# Minibinder interface review: phenylalanine–tRNA ligase subunit alpha

The target was phenylalanine–tRNA ligase subunit alpha from Hymenobacter, possibly a single domain of it.

Target sequence: MAEEAKERTLLQRVLDTLPRNHTVLKDAQQALAAKGTEVTRGALYEVIKGRSKKPELMEAILDAAEATKARTAALEARAQKLADQ

Starting binder sequence: SIEEDVESVERDLDQFIVGAPIDDPDVYGDPDVLKFLREMRRDVRRARRRLLRLGAGDEEYRRLLRRIDRLYDRIERAIKRLKRLRREARAAQ

The two are predicted to dock like this:
Amino acid sequence: MAEEAKERTLLQRVLDTLPRNHTVLKDAQQALAAKGTEVTRGALYEVIKGRSKKPELMEAILDAAEATKARTAALEARAQKLADQ
Amino acid sequence: SIEEDVESVERDLDQFIVGAPIDDPDVYGDPDVLKFLREMRRDVRRARRRLLRLGAGDEEYRRLLRRIDRLYDRIERAIKRLKRLRREARAAQ
Repeated sequence: MAEEAKERTLLQRVLDTLPRNHTVLKDAQQALAAKGTEVTRGALYEVIKGRSKKPELMEAILDAAEATKARTAALEARAQKLADQ
Repeated sequence: SIEEDVESVERDLDQFIVGAPIDDPDVYGDPDVLKFLREMRRDVRRARRRLLRLGAGDEEYRRLLRRIDRLYDRIERAIKRLKRLRREARAAQ
């Protein structure tokens, strides 16, 4: 009963930490396509919701999320450096 | 809680529908996107029914009810737009 009460998955929680305008699903889709794996946005969403267990897709989503965080952190560091000058 | 359930649907809508343009064929042509919009609509209806069973109350009750109704309207508009785009794409073939 409590387990059905809209508990957010780990991947959903990861995505919740990103800027609202992130492109993680698109980035993951593109990275998979470059490797010859064509997936729909819906297929990625099924993995994010925990309804599908596809490690290749999960890895692509996590890689895209990590890249997004790294880009954001790098831009913030650059901005801080310029403001301090 | 009802408020947490509503917030969860708002976040899902932002991540998958509001943040990704529905006028992209890869979005409106994806059968799972309409499925997810319908799931969100069902979840909002359920949240509304749960809130109404608690009964008319104070300002917090009325505020949450308005928030639910606004969210329902957002989802309904997204579903109608998606269906329209699919019809227009089929007609253009």

Every structure and effect described here was computed, and none was measured.

## Helix 3 and the binder's phenylalanines

The first design combined K35G, E39Y and R46K in binder helix 3. K35 had formed a salt bridge with target E46, E39 had paired with target R51, and R46 had grazed target K6. Swapping these in was predicted to weaken binding. No reliable pose emerged, though giving up the charge pairs was a plausible cause.

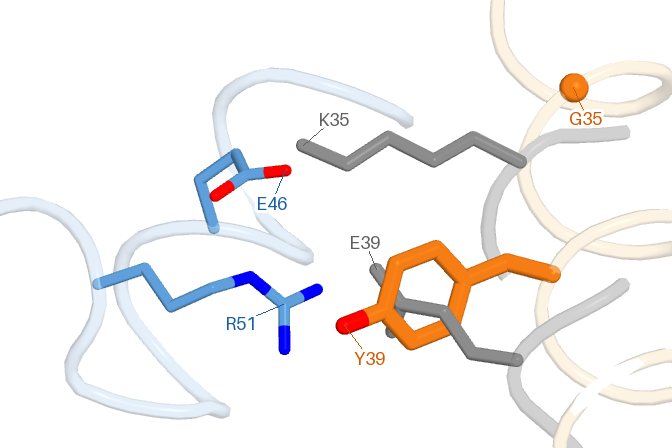
K35G and E39Y near target E46 and R51, with old side chains in gray, new ones in orange and target residues in blue. Throughout, dashed lines are the polar contacts of just the one model drawn; the text goes by what most predictions agree on, which may be fewer bonds.

Next came F16A, A20R and F36V. Binder F16 had rested on target L25 and Y45, loop residue A20 had brushed target R41, and F36 had covered target G42, Y45 and E46. The predicted result was a worse binder, with no dependable placement. Lost aromatic surface or a positive charge beside target R41 could have been responsible.

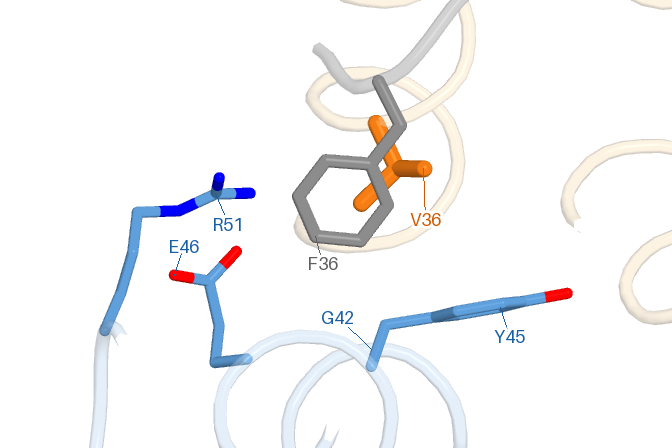
F36V with target G42, Y45, E46 and R51.

F36V was then joined by D32E and E39I, altering the binder side chains facing target G42, Y45, E46 and R51. Predicted affinity was lower than for the parent sequence. The pose was again uncertain, and the shared F36V was a suspect without being isolated.

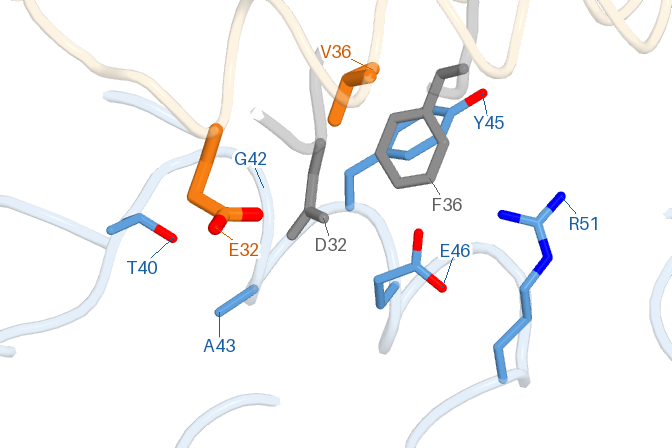
F36V and D32E with target G42, Y45, E46 and R51.

F16L and K35H replaced the binder's ring against target L25 and Y45 and its lysine beside target E46. There was essentially no net effect on modelled binding, and the starting sequence remained the parent. L16 made a backbone hydrogen bond to target R41, while H35 had no stable partner. Neither original side chain appeared essential.

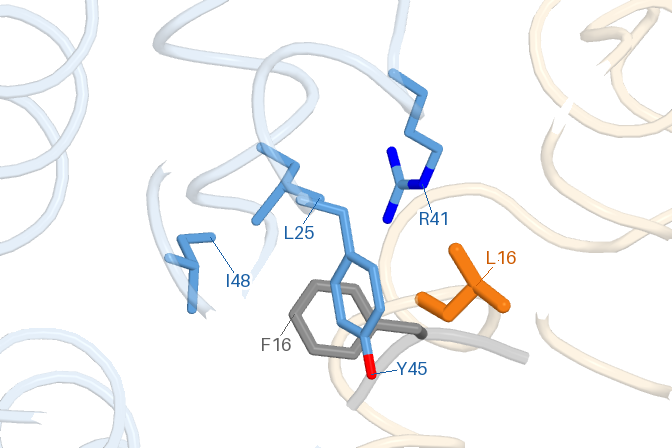
F16L with target L25, R41, Y45 and I48.

## Helix 1, its loop and the face around target Y45

Q15I and A20D followed. Binder Q15 had lain against target L15 and hydrogen-bonded to target D16, while A20 had only just reached target R41. The pair was predicted to give a much stronger binder, and it became the parent sequence.

I15 packed against target Q12 and L15. D20 settled among target L25, R41 and Y45, forming a salt bridge with the arginine and a hydrogen bond with the tyrosine. Binder R11 also gained a salt bridge to target D16. A nonpolar group beside leucine and an acid beside arginine both made chemical sense, but their contributions could not be separated.

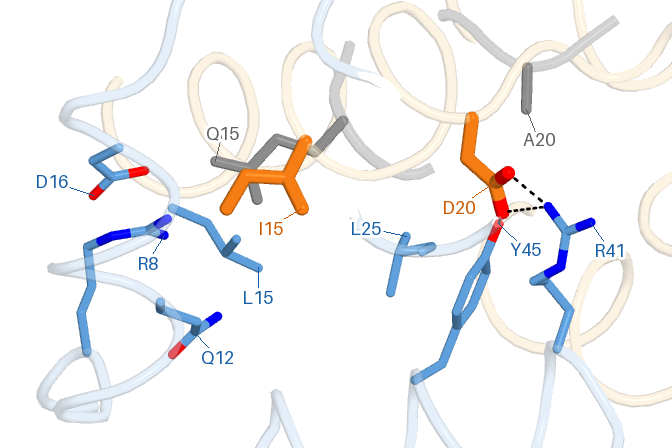
Q15I and A20D with target Q12, L15, D16, L25, R41 and Y45.

F16L was next paired with F36G. In the new parent, binder F16 touched target L25, Y45, I48 and K49, and F36 touched target Y45, E46, K49 and R51. The combination made for a far worse predicted binder. The pose moved, with L16 still on target Y45 and G36 scarcely reaching it. Since F16L had been tolerated earlier, F36G seemed the likelier cause.

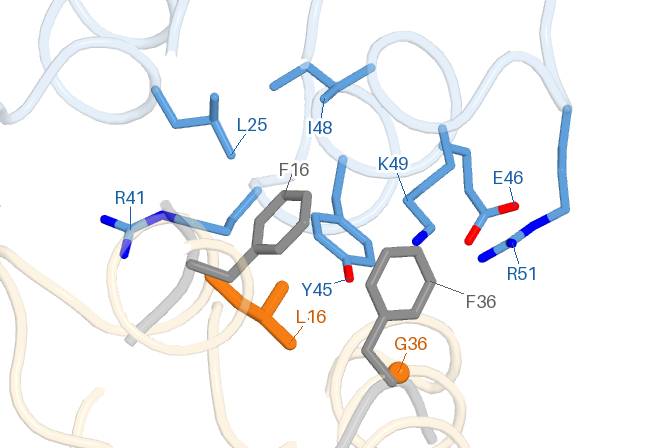
F16L and F36G with target L25, Y45, E46, I48, K49 and R51.

V18G, D32G and F36G removed the binder's loop valine from target R20, an aspartate skimming target G42 and the ring over target Y45. Computed affinity fell. The binder shifted, and G36 held no lasting contact. New polar contacts to target H22 and K26 apparently could not offset the lost packing.

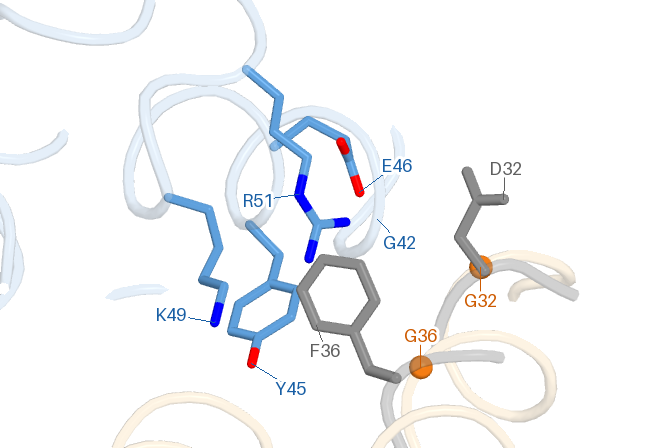
F36G and D32G with target G42, Y45, E46, K49 and R51.

Another design carried I15L, V18Q and E39Y, at binder positions that had touched target Q12 and L15, target R20 and target R51, respectively. Modelled binding was severely impaired. In a shifted pose, L15 reached target L25, Y45 and I48, Q18 met target T23, and Y39 found no partner. The broader leucine packing may not have compensated for losing the target R51 salt bridge and weakening the hold on target R8.

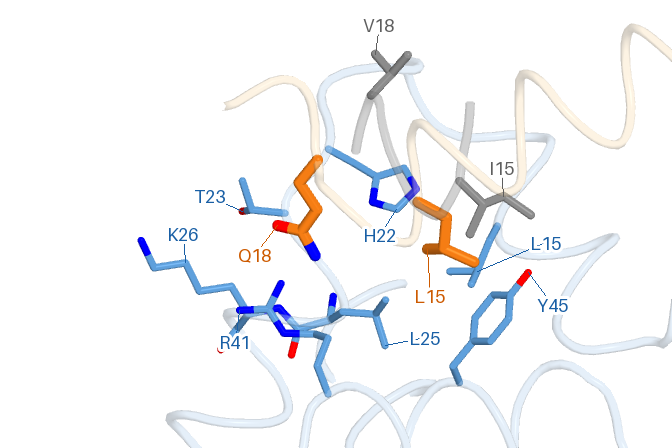
I15L and V18Q with target L15, T23, L25 and Y45.

G19E, V33L and F36I altered a binder glycine lying near target R20, H22 and T23, along with two side chains on target Y45. These were expected to leave binding much weaker. The pose changed, and of the new residues only I36 kept a steady contact, with target Y45. Isoleucine probably could not cover the ring's footprint, although the loop may also have needed glycine's flexibility.

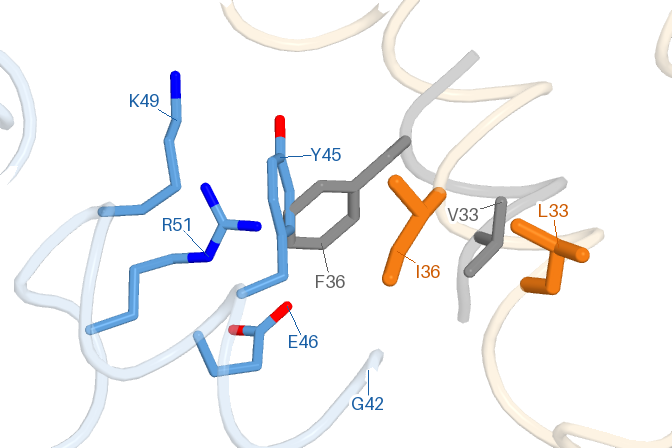
F36I and V33L with target G42, Y45, E46, K49 and R51.

## The loop at target R41 and its flanking helices

V18E and D20F changed the binder valine on target R20 and the aspartate bonded to target R41 and Y45. The prediction was a much poorer binder. In the rearranged complex, E18 made no stable contact and F20 lay against target L25, K26 and R41. Packing there seemed a poor substitute for a charge pair.

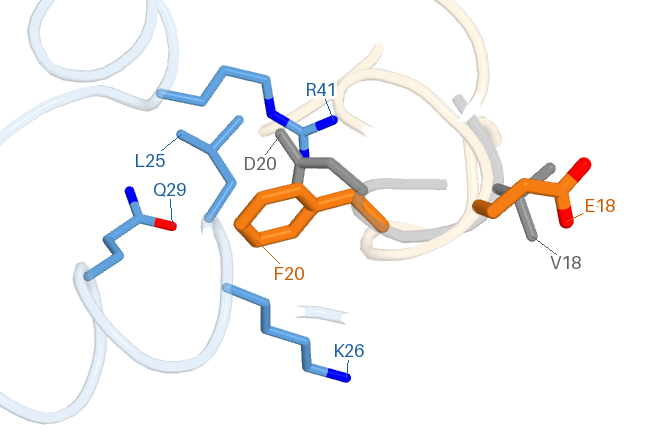
D20F and V18E with target L25, K26, Q29 and R41, the old binder overlaid on the new pose.

S8R, F36Y and E39A replaced the binder serine hydrogen-bonded to target R8, the ring on target Y45 and the acid paired with target R51. Predicted affinity dropped sharply, and no pose could be trusted. Charge repulsion at target R8, an added hydroxyl and a lost salt bridge were all possible explanations.

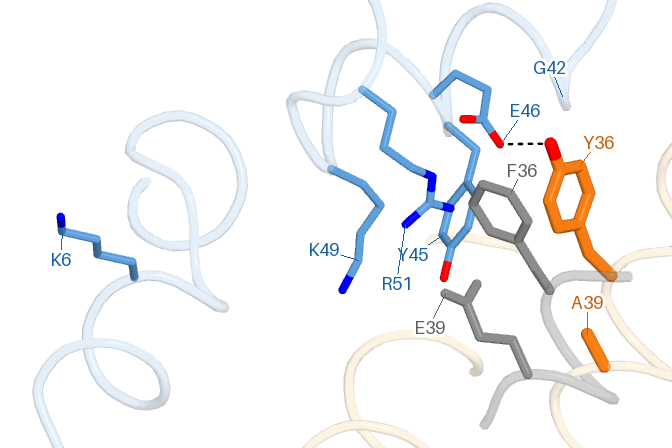
F36Y and E39A with target Y45, E46, K49 and R51.

D20N and D26E altered two binder acids at target R41, the first forming a salt bridge and the second, in helix 2, packing against it. Modelled binding suffered. N20 hydrogen-bonded to target R41, while E26 retained the packing and hydrogen-bonded to target Q29. The similarly sized but neutral amide suggested that charge mattered at binder position 20.

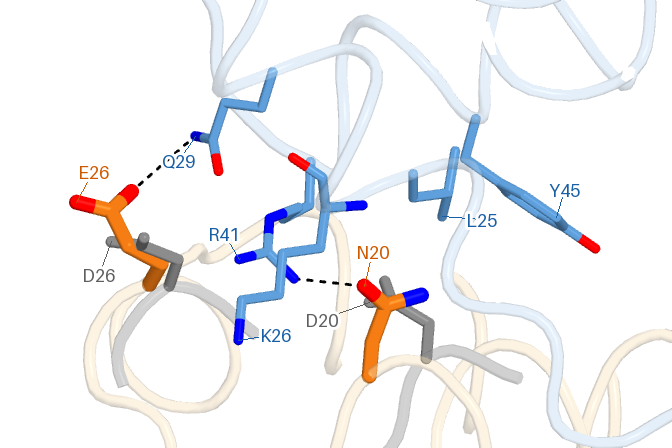
D20N and D26E with target L25, Q29, R41 and Y45.

R11D, I15Y and D20Q came next. Binder R11 had paired with target D16, I15 had sat on target Q12 and L15, and D20 had paired with target R41. Together they were predicted to weaken binding greatly. With no credible pose, the cause stayed open, though neither salt bridge could have survived these changes.

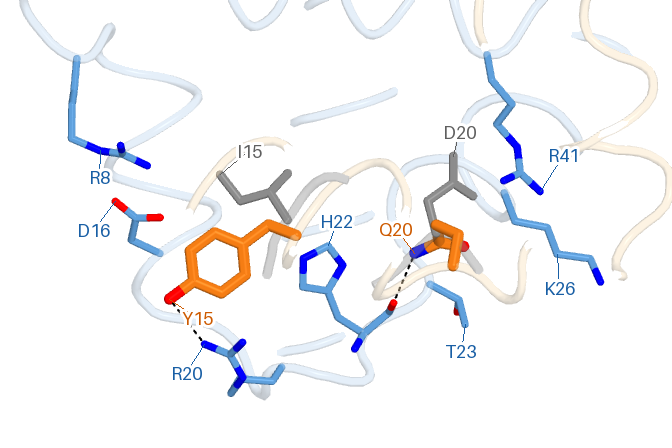
I15Y and D20Q with target D16, R20, K26 and R41.

D20N was also combined with D24S, changing two binder loop residues that each formed a salt bridge with target R41. This made for a far worse binder in the prediction. N20 turned to the backbone of target K26, and S24 had no steady contact. The loss exceeded that of D20N with D26E, consistent with the loop acids sharing the hold on target R41.

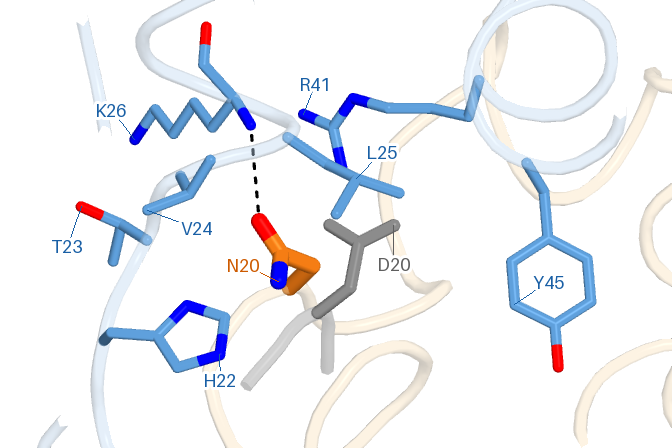
D20N with target L25, K26, R41 and Y45.

I15M and G19K replaced the binder isoleucine on target Q12 and L15 and the glycine near target R20, H22 and T23. Expected affinity was much lower. M15 touched target L15 and Y45, and K19 touched target H22, but binder F16 left target I48 and D20 lost its packing on target Y45. The longer side chains may have unsettled their neighbours.

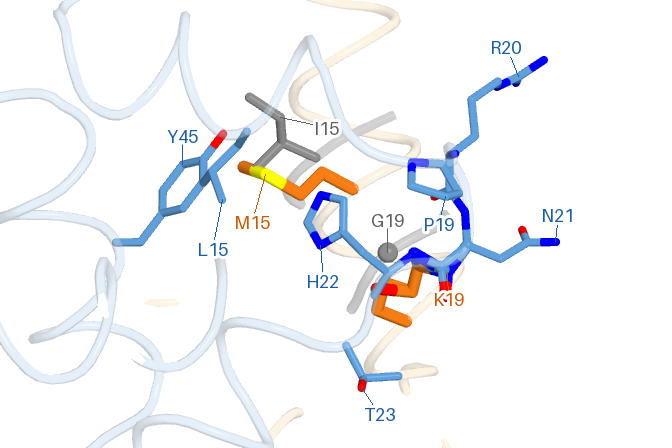
I15M and G19K with target L15, R20, H22, T23 and Y45.

## Helices 1, 3 and 4

F16L, V18G and K80R changed the binder ring spanning target L25, Y45, I48 and K49, the valine on target R20, and a helix 4 lysine with no stable target contact. Predicted binding improved, and this design became the parent sequence.

L16 packed on target Y45, G18 grazed target R20 and N21, and R80 still had no partner. Binder I15 gained contact with target Y45, and F36 with target G42, while D20 lost some packing. These exchanges did not clearly explain the gain, and no single mutation could be credited.

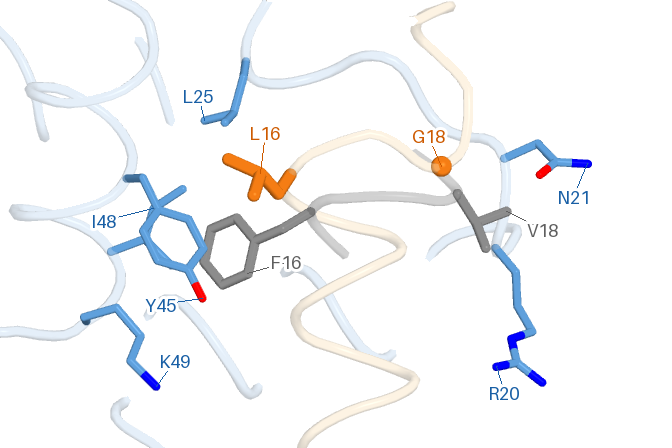
F16L and V18G with target R20, N21, L25, Y45, I48 and K49.

Y28A, F36G and Y61W were made in that parent. Binder F36 had covered target G42, Y45 and E46, while neither tyrosine had a steady contact. The mutations were predicted to leave a much weaker binder. G36 hardly reached target Y45, A28 and W61 had no partners, and binder D24 lost its salt bridge to target R41. Losing the ring was a likely contributor, though effects on the fold were possible.

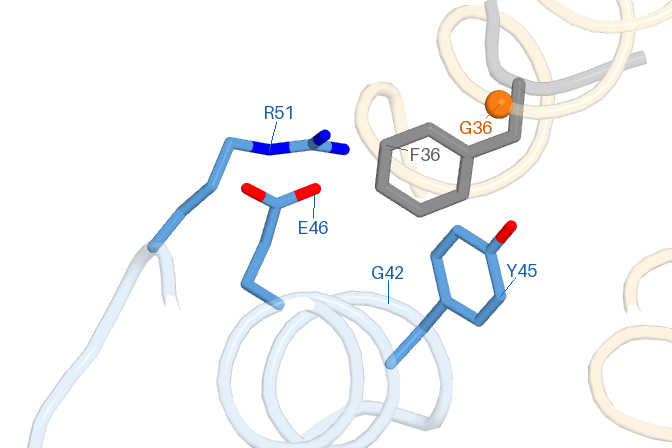
F36G with target G42, Y45, E46 and R51.

D32G and Y61W changed a binder aspartate that skimmed target G42 and the same non-contacting tyrosine. The result was a worse predicted binder. The mutated positions' contacts were unchanged and offered no explanation, but binder D24 again lost its salt bridge to target R41, hinting at an indirect effect.

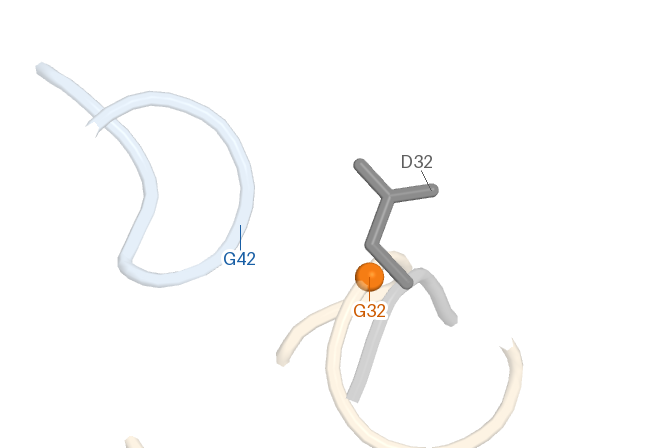
D32G with target G42.

## What the target wants from a binder

The best design carried Q15I, F16L, V18G, A20D and K80R. It had a confidently modelled interface and was predicted to bind far better than the starting sequence.

Final binder sequence: SIEEDVESVERDLDILIGGDPIDDPDVYGDPDVLKFLREMRRDVRRARRRLLRLGAGDEEYRRLLRRIDRLYDRIERAIRRLKRLRREARAAQ

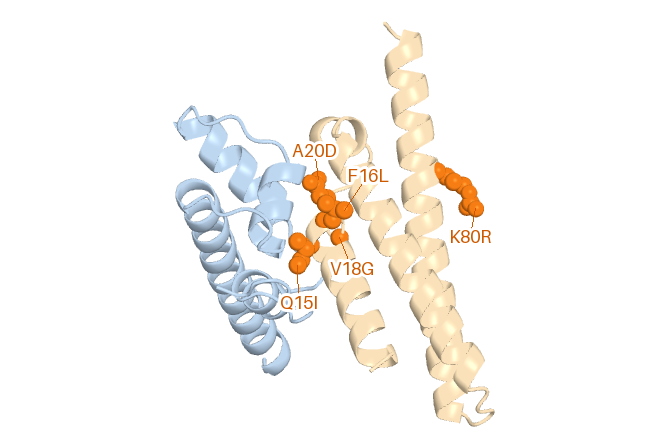
The final complex, with the target in pale blue, the binder in pale orange and side chains that differ from the start as orange spheres.

The predictions favored nonpolar cover around target Y45. Binder I15 spanned target L15, L25, Y45 and I48, leucine sufficed at binder position 16, and F36 lay over target G42, Y45 and E46. Every design that replaced I15 or F36 fared worse, even with similar side chains, though all carried other mutations too.

They also favored acids facing the target's arginines: binder D20 and D24 at target R41, and binder E39 at target R51. Binder D14 paired with target R20, and D12 with target R8 and K49, while D30 hydrogen-bonded to the backbone of target R41 and G42. Those three positions were never varied, so their importance remained untested.

The changes to avoid, on these predictions, were neutralizing binder D20, D24 or E39, shrinking F36 and putting a long charged side chain at G19. Glycine at binder position 32 and tryptophan at 61 also appeared only in poorer designs, so having little or no target contact did not make a position safe to mutate.